Designing a nanobody for a dinitrogenase cofactor biosynthesis protein

A glycine sits in a loop at this site, with two aspartates just before it and a glutamate just after. Having no side chain, it leaves its backbone open to a neighbor. Nearby strands present aromatic residues, a histidine and a lysine. The target is the dinitrogenase iron-molybdenum cofactor biosynthesis domain-containing protein of Methanobrevibacter arboriphilus, and the binder is a nanobody.

Target sequence: MSYRIAVTSDDGEYVNQHFGQATHFLLFEVEDDGNYEYLGSVKNNPTCNSDEKNKSEQAIALIDDVSILITQNLGKKPLEICIEKGIKPIISYKAIDDALDQAISDYNQ

Starting nanobody: QVQLQESGGGLVQPGGSLRLSCAASGSTFDIIFTGWYRQPPGKQREWVATIFSSGTIYYADSVKGRFAISRDNAKNTVYLQMNDLKPEDTAVYYCNADTATTESWGQGTQVTVSS

Predicted structure:
Amino acid sequence: MSYRIAVTSDDGEYVNQHFGQATHFLLFEVEDDGNYEYLGSVKNNPTCNSDEKNKSEQAIALIDDVSILITQNLGKKPLEICIEKGIKPIISYKAIDDALDQAISDYNQ
Amino acid sequence: QVQLQESGGGLVQPGGSLRLSCAASGSTFDIIFTGWYRQPPGKQREWVATIFSSGTIYYADSVKGRFAISRDNAKNTVYLQMNDLKPEDTAVYYCNADTATTESWGQGTQVTVSS
């Protein structure tokens, strides 16, 4: 069964964004054989006057179909929301290919 | 703000080639990535290819090996070279450009692949 991974990045090369300041989620589909395919990006535009909980809920709602979120940093509120929605957070600053390979290897265990 | 203008569409026979252009004007320094999408007749718009300002490129599986995205920074233009065209490539092709705060779309250019 395939699953999806979201990565916070605006350069397509590195996990280069913190969740709280992320402007883009890059989406990847992982197949049963562990190969992955880029699906495109989702833009995260925080709404005016949103508090931290609302921002986190809105951002995670954009990726609520993923199994894994890879990001440079994740605060308490978005972590709680990820746990509630069954999204596994992974903290990384690596190249996206390396971060994906590690996440996929760990997910199969 | 970024404005986009596509060009290069047309009618071509199967196996032929076309080169689409996406010329950007305005605040082009702020562009993070430029992408190509297409909307086949009666279907939803689908992603084709993306080039990031970093130079990183991604392609949809359906076009890998046949299409090539490139960028000419001097002209603020992104190209989509489409080779070995097939009837299923028939669509209106759109470019888009993203910044941290905005998303811009072109008007689209028709590509028709017909014998």

Every structure and binding outcome here is a computed estimate, and none has been measured. Numbering runs sequentially along each chain, without an antibody scheme. Substitutions are always in the binder, and each trial modifies and is compared with the incumbent, the best design so far.

Does binding rise after F52->L? Prediction: no, it falls sharply. In the binder's CDR2, F52 lies against target D10, D11, G12 and L26. With leucine, the complex cannot be modelled reliably. A broad, flat ring probably covers this open loop in a way that a smaller, branched side chain cannot.

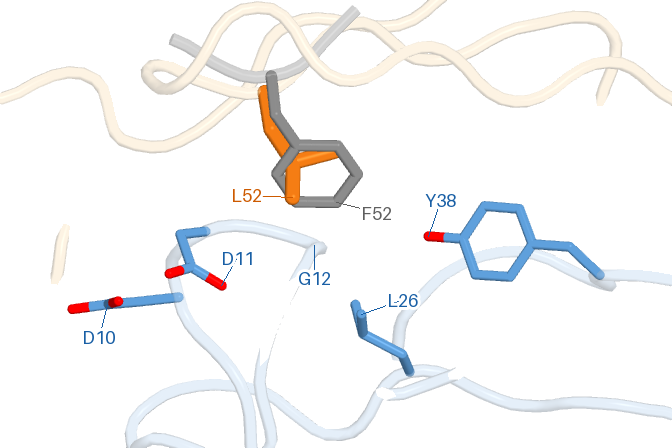
F52->L near target D10, D11, G12 and L26, with the old side chain gray, the new one orange and target residues blue. The close-ups each come from a single predicted structure, whose polar contacts are dashed; the description keeps to bonds found in a majority of the models.

Would I32->V + D98->N + A100->D tighten or loosen the grip? Prediction: loosen it greatly, leaving no dependable arrangement. Binder I32, in CDR1, touches target D10. In CDR3, D98 hydrogen-bonds to target H24 and forms a salt bridge with K43, while A100 grazes that region. The trial shortens one side chain and moves a negative charge, and we cannot assign the blame.

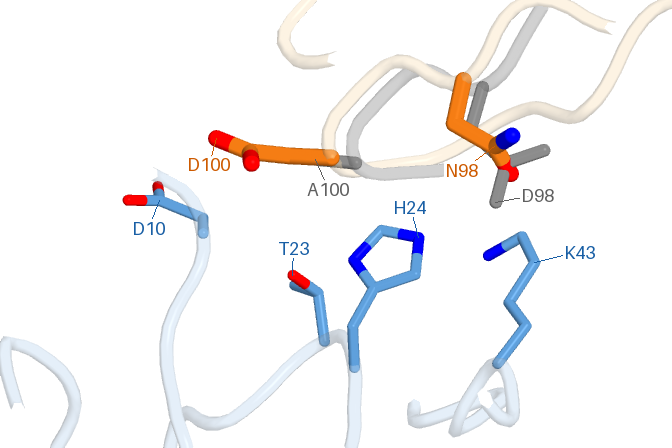
A100->D and D98->N near target T23, H24 and K43.

With Y58->P, is the result a stronger or weaker binder? Prediction: much weaker, with no clear placement on the target. Y58, in CDR2, hydrogen-bonds to the backbone of target G12 and rests against F28 and Y38. Proline supplies neither the hydroxyl nor the aromatic ring, and may also distort the binder's backbone.

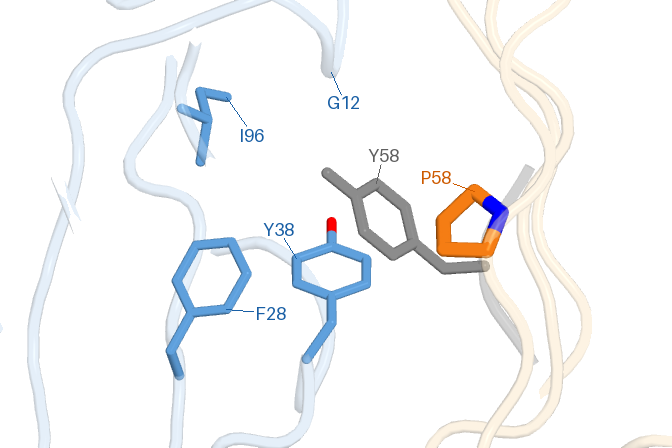
Y58->P near target G12, F28 and Y38.

Does binding improve after S54->E + Y58->S + T99->S? Prediction: no, it drops steeply, and the docking becomes uncertain. Binder S54, in CDR2, hydrogen-bonds to the backbone of target D11, and T99, in CDR3, uses its backbone to bond to K43. Glutamate brings negative charge to an acidic loop, while serine at 58 gives up the ring. Either could be costly.

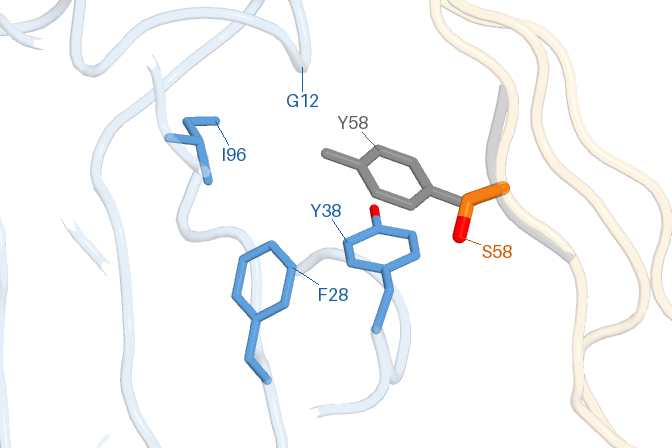
Y58->S near target G12, F28 and Y38, overlaid on the incumbent's pose.

Would F52->E tighten or loosen the hold? Prediction: loosen it severely, and no trustworthy complex emerges. The ring covering the target loop gives way to a carboxylate beside D10 and D11. Charge repulsion plausibly adds to the loss, though uncharged leucine also fares badly here.

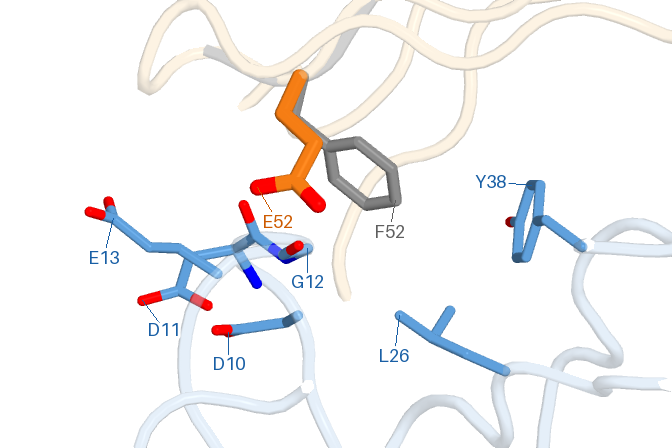
F52->E near target D10, D11, G12 and E13, overlaid on the incumbent's pose.

If we make Y58->Q, is the binder stronger or weaker? Prediction: far weaker, without a settled binding position. Glutamine can donate a hydrogen bond but has no aromatic face for target F28 and Y38. Polarity alone seems a poor replacement for tyrosine.

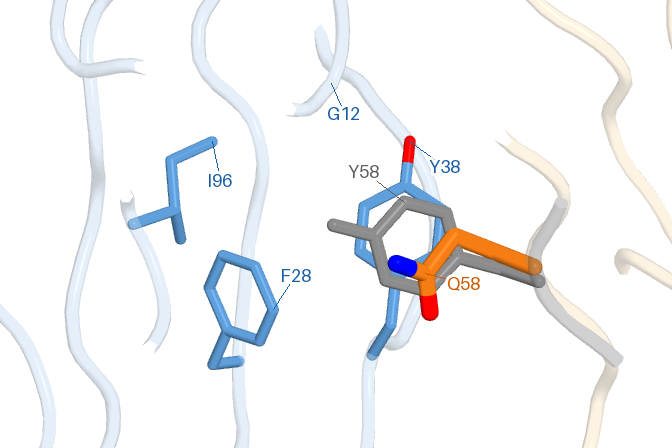
Y58->Q near target G12, F28 and Y38.

Does binding rise after I32->L? Prediction: yes, it rises, and this design becomes the incumbent. Leucine touches target D10 just as isoleucine does, while neighboring binder F33 loses contact with target S41. Moving the branch outward may improve the fit, but the contacts do not explain the gain.

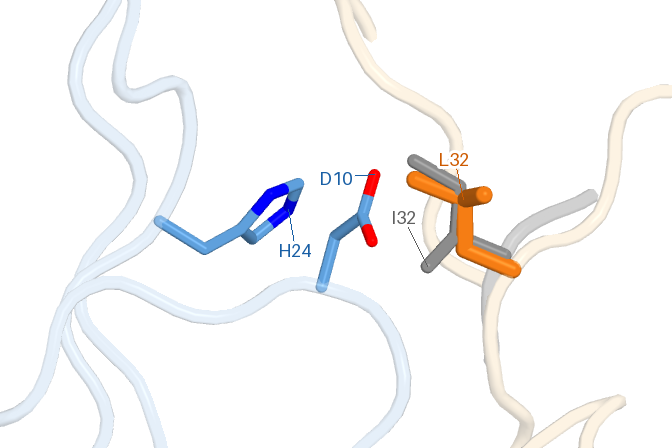
I32->L near target D10 and H24.

Would F52->L + E103->T tighten or loosen the grip? Prediction: loosen it greatly, leaving the complex unresolved. Binder E103, in CDR3, only brushes target K43. Leucine at 52 has already proved damaging alone, so losing the ring over the loop is probably explanation enough.

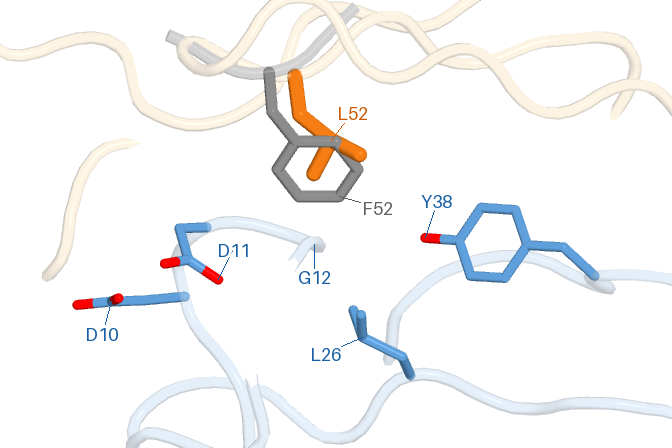
F52->L near target D10, D11, G12 and L26.

Would you call the Y58->L variant stronger or weaker? Prediction: much weaker, with no reliable docking. Leucine offers target F28 and Y38 a hydrophobic partner, but its side chain cannot hydrogen-bond to G12. Taken with glutamine, this suggests the position needs tyrosine's combination of ring, reach and hydroxyl.

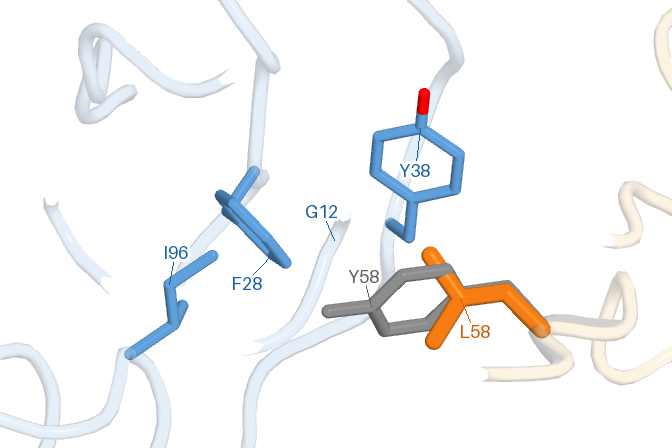
Y58->L near target G12, F28 and Y38.

Does binding increase after T28->V? Prediction: no, it stays about flat, and the incumbent keeps threonine. This CDR1 position has no persistent contact with the target in either form, so trading a hydroxyl for a methyl group apparently matters little.

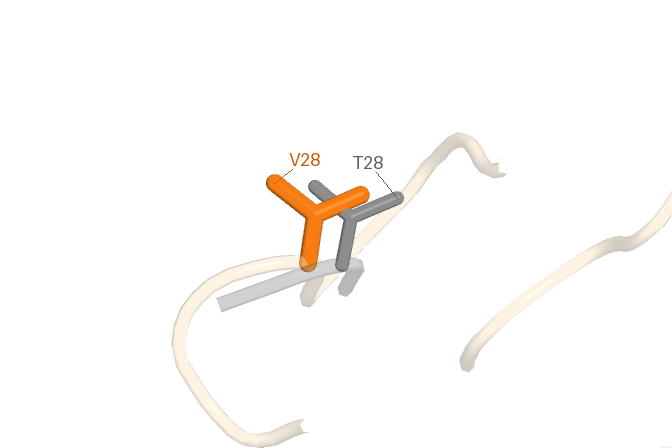
T28->V, with no target residue close enough to draw.

Would F52->A + Y58->Q tighten or loosen the hold? Prediction: loosen it drastically, and no credible pose remains. Both binder side chains meeting target G12 lose their rings. Glutamine at 58 is harmful alone, and alanine presumably leaves target L26 and the loop poorly covered.

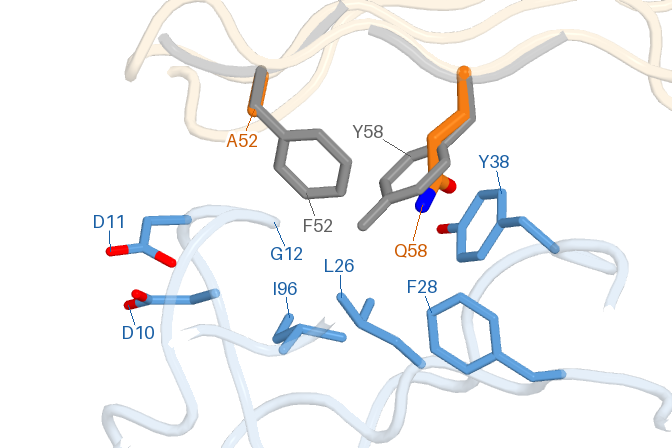
F52->A and Y58->Q near target G12, L26, F28 and Y38, overlaid on the incumbent's pose.

With L32->P + F52->P, is the binder stronger or weaker? Prediction: far weaker, and its placement is uncertain. Both original residues touch target D10. Prolines shorten their reach and constrain the backbone in CDR1 and CDR2, so lost contact and altered loop shape are both plausible causes.

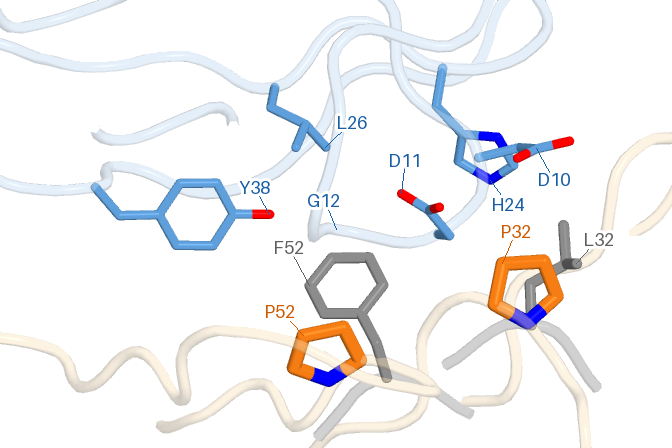
F52->P and L32->P near target D10, D11, G12 and H24.

Does binding rise after S54->N + D98->N + T101->A? Prediction: yes, by a large margin, and all three pass into the new incumbent. Binder N54 keeps the hydrogen bond to target D11's backbone and adds one to E13, a suitable role for a neutral amide beside acids. N98 gives up the salt bridge with target K43 but still bonds to H24 and now nestles against it. Position 101, in CDR3, skims target K43 and N45 before and after.

Elsewhere, binder F33 regains target S41, framework W47 reaches G40, and framework D61 makes a backbone hydrogen bond to E37, while binder T99 and T102 lose their backbone bonds to K43. No single substitution can take the credit. D98->N also appears in an earlier losing combination, so its company evidently matters.

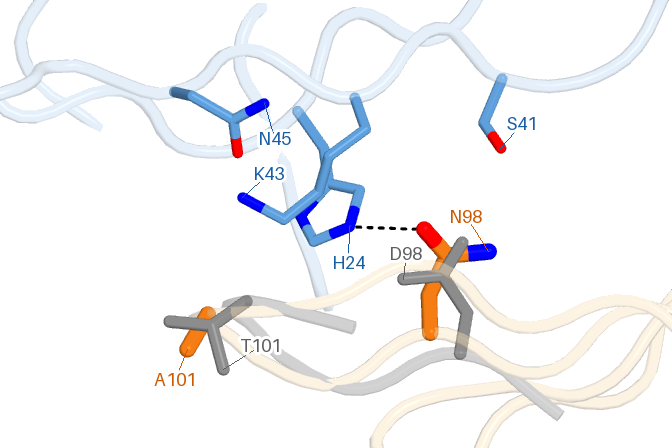
D98->N and T101->A near target H24, S41, K43 and N45.

Would F33->H tighten or loosen the grip? Prediction: loosen it substantially. Binder F33 sits against target H24 and S41, whereas histidine makes only glancing contact with them and D10. The smaller, more polar ring seems to fill this space poorly.

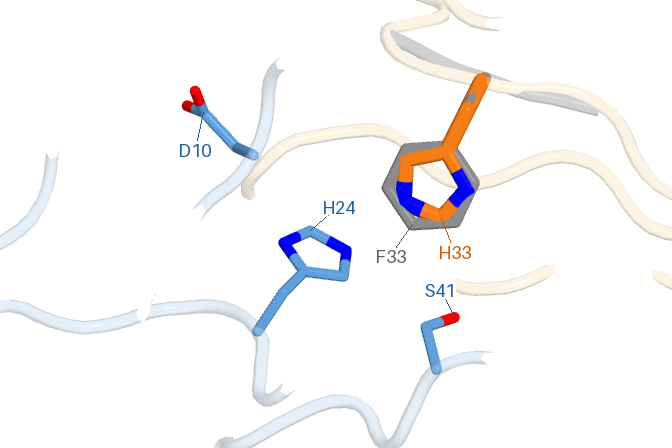
F33->H near target D10, H24 and S41.

If we make F33->K + Y58->A, is the result stronger or weaker? Prediction: much weaker, with no convincing complex. Lysine might seem suited to nearby target D10, but it replaces the ring against H24 and S41. Alanine meanwhile removes the tyrosine serving target G12, F28 and Y38, so the two effects cannot be separated.

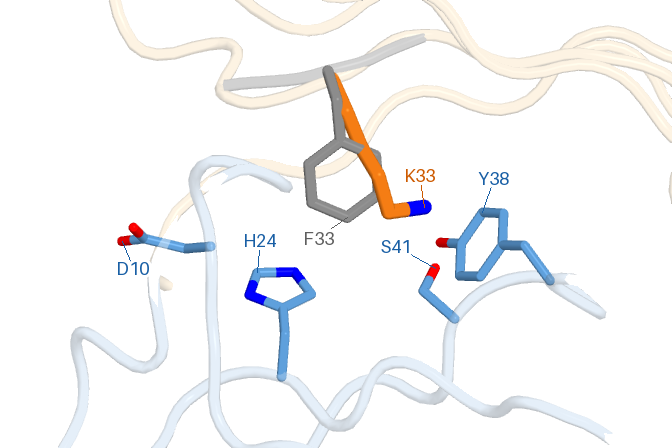
F33->K near target D10, H24 and S41, overlaid on the incumbent's pose.

Does binding improve after T56->V + T102->S? Prediction: yes, it improves, and the incumbent takes both. In CDR2, T56 touches target G12, and the similarly shaped but nonpolar valine contacts E13 as well. Position 102, in CDR3, only grazes target K43 either way. Wider coverage of the loop is a reasonable explanation, though valine is not tested alone.

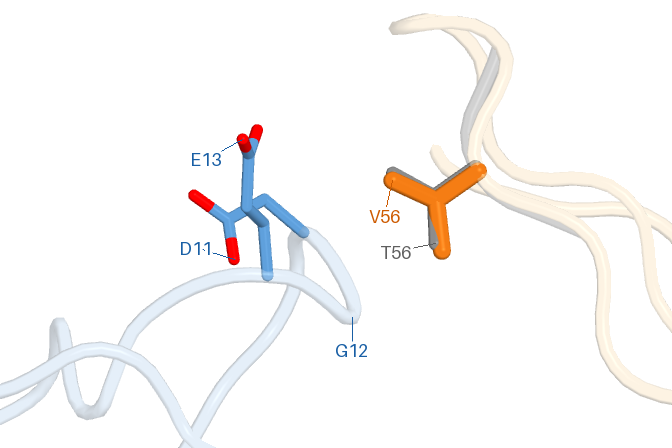
T56->V near target D11, G12 and E13.

Would F33->Q tighten or loosen the hold? Prediction: loosen it sharply, leaving no well-defined pose. A flexible amide replaces the ring against target H24 and S41. As with histidine, the likely problem is the loss of a broad nonpolar surface.

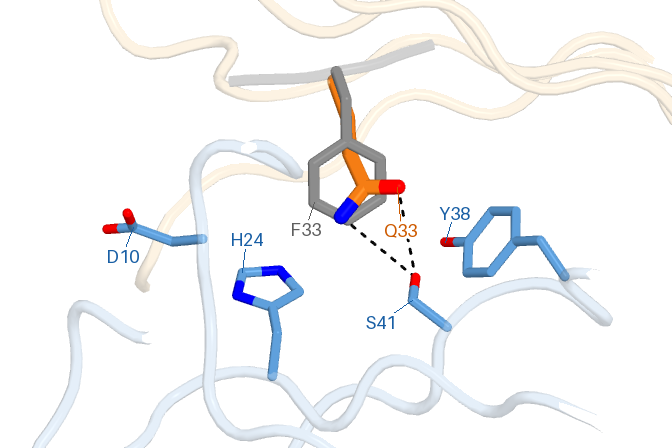
F33->Q near target D10, H24 and S41.

With F33->L + F52->L, is the binder stronger or weaker? Prediction: far weaker, and it cannot be placed with confidence. Both positions stay hydrophobic but lose their flat faces, one at target H24 and S41, the other at the loop and L26. Since F52->L is damaging alone in the starting design, we learn little about leucine at 33.

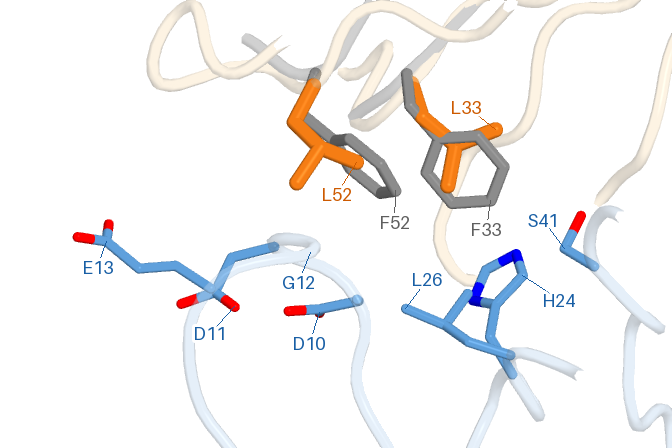
F52->L and F33->L near target D10, G12, H24, L26 and S41, overlaid on the incumbent's pose.

Does binding rise after L32->Y? Prediction: no, it falls a long way. Tyrosine still touches target D10, so the contacts do not account for the drop. Its bulk may be awkward in a spot that accommodates leucine and isoleucine.

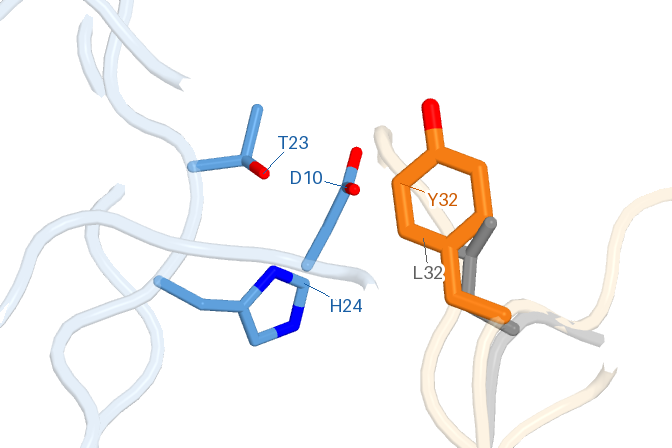
L32->Y near target D10, T23 and H24.

The best design overall carries I32->L + S54->N + T56->V + D98->N + T101->A + T102->S. It is predicted to bind far better than the start, with a confidently modelled interface.

Final nanobody: QVQLQESGGGLVQPGGSLRLSCAASGSTFDILFTGWYRQPPGKQREWVATIFSNGVIYYADSVKGRFAISRDNAKNTVYLQMNDLKPEDTAVYYCNANTAASESWGQGTQVTVSS

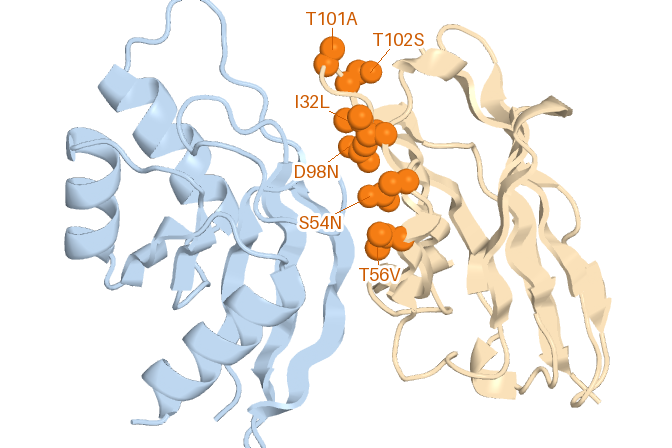
The final complex, with the target pale blue, the binder pale orange and side chains that differ from the start as orange spheres.

What, then, does this target want? The predictions favor an aromatic core in the binder: phenylalanine at 52 over target D10, D11, G12 and L26, tyrosine at 58 bonding to the G12 backbone and meeting F28 and Y38, and phenylalanine at 33 against H24 and S41. Binder W47, never varied, extends the interface along target Y38, L39 and G40.

Around that core, they favor leucine at binder position 32 beside target D10. With less certainty, because the substitutions come in groups, they favor asparagine at 54 and valine at 56 along the acidic loop, and asparagine at 98 against target H24. The salt bridge from 98 to target K43 appears dispensable, and in the final model that lysine meets the backbone of binder A100 and contacts E103. The predictions argue against smaller or more polar replacements for the core rings, tyrosine at 32, and probably new negative charge facing the target's acidic loop.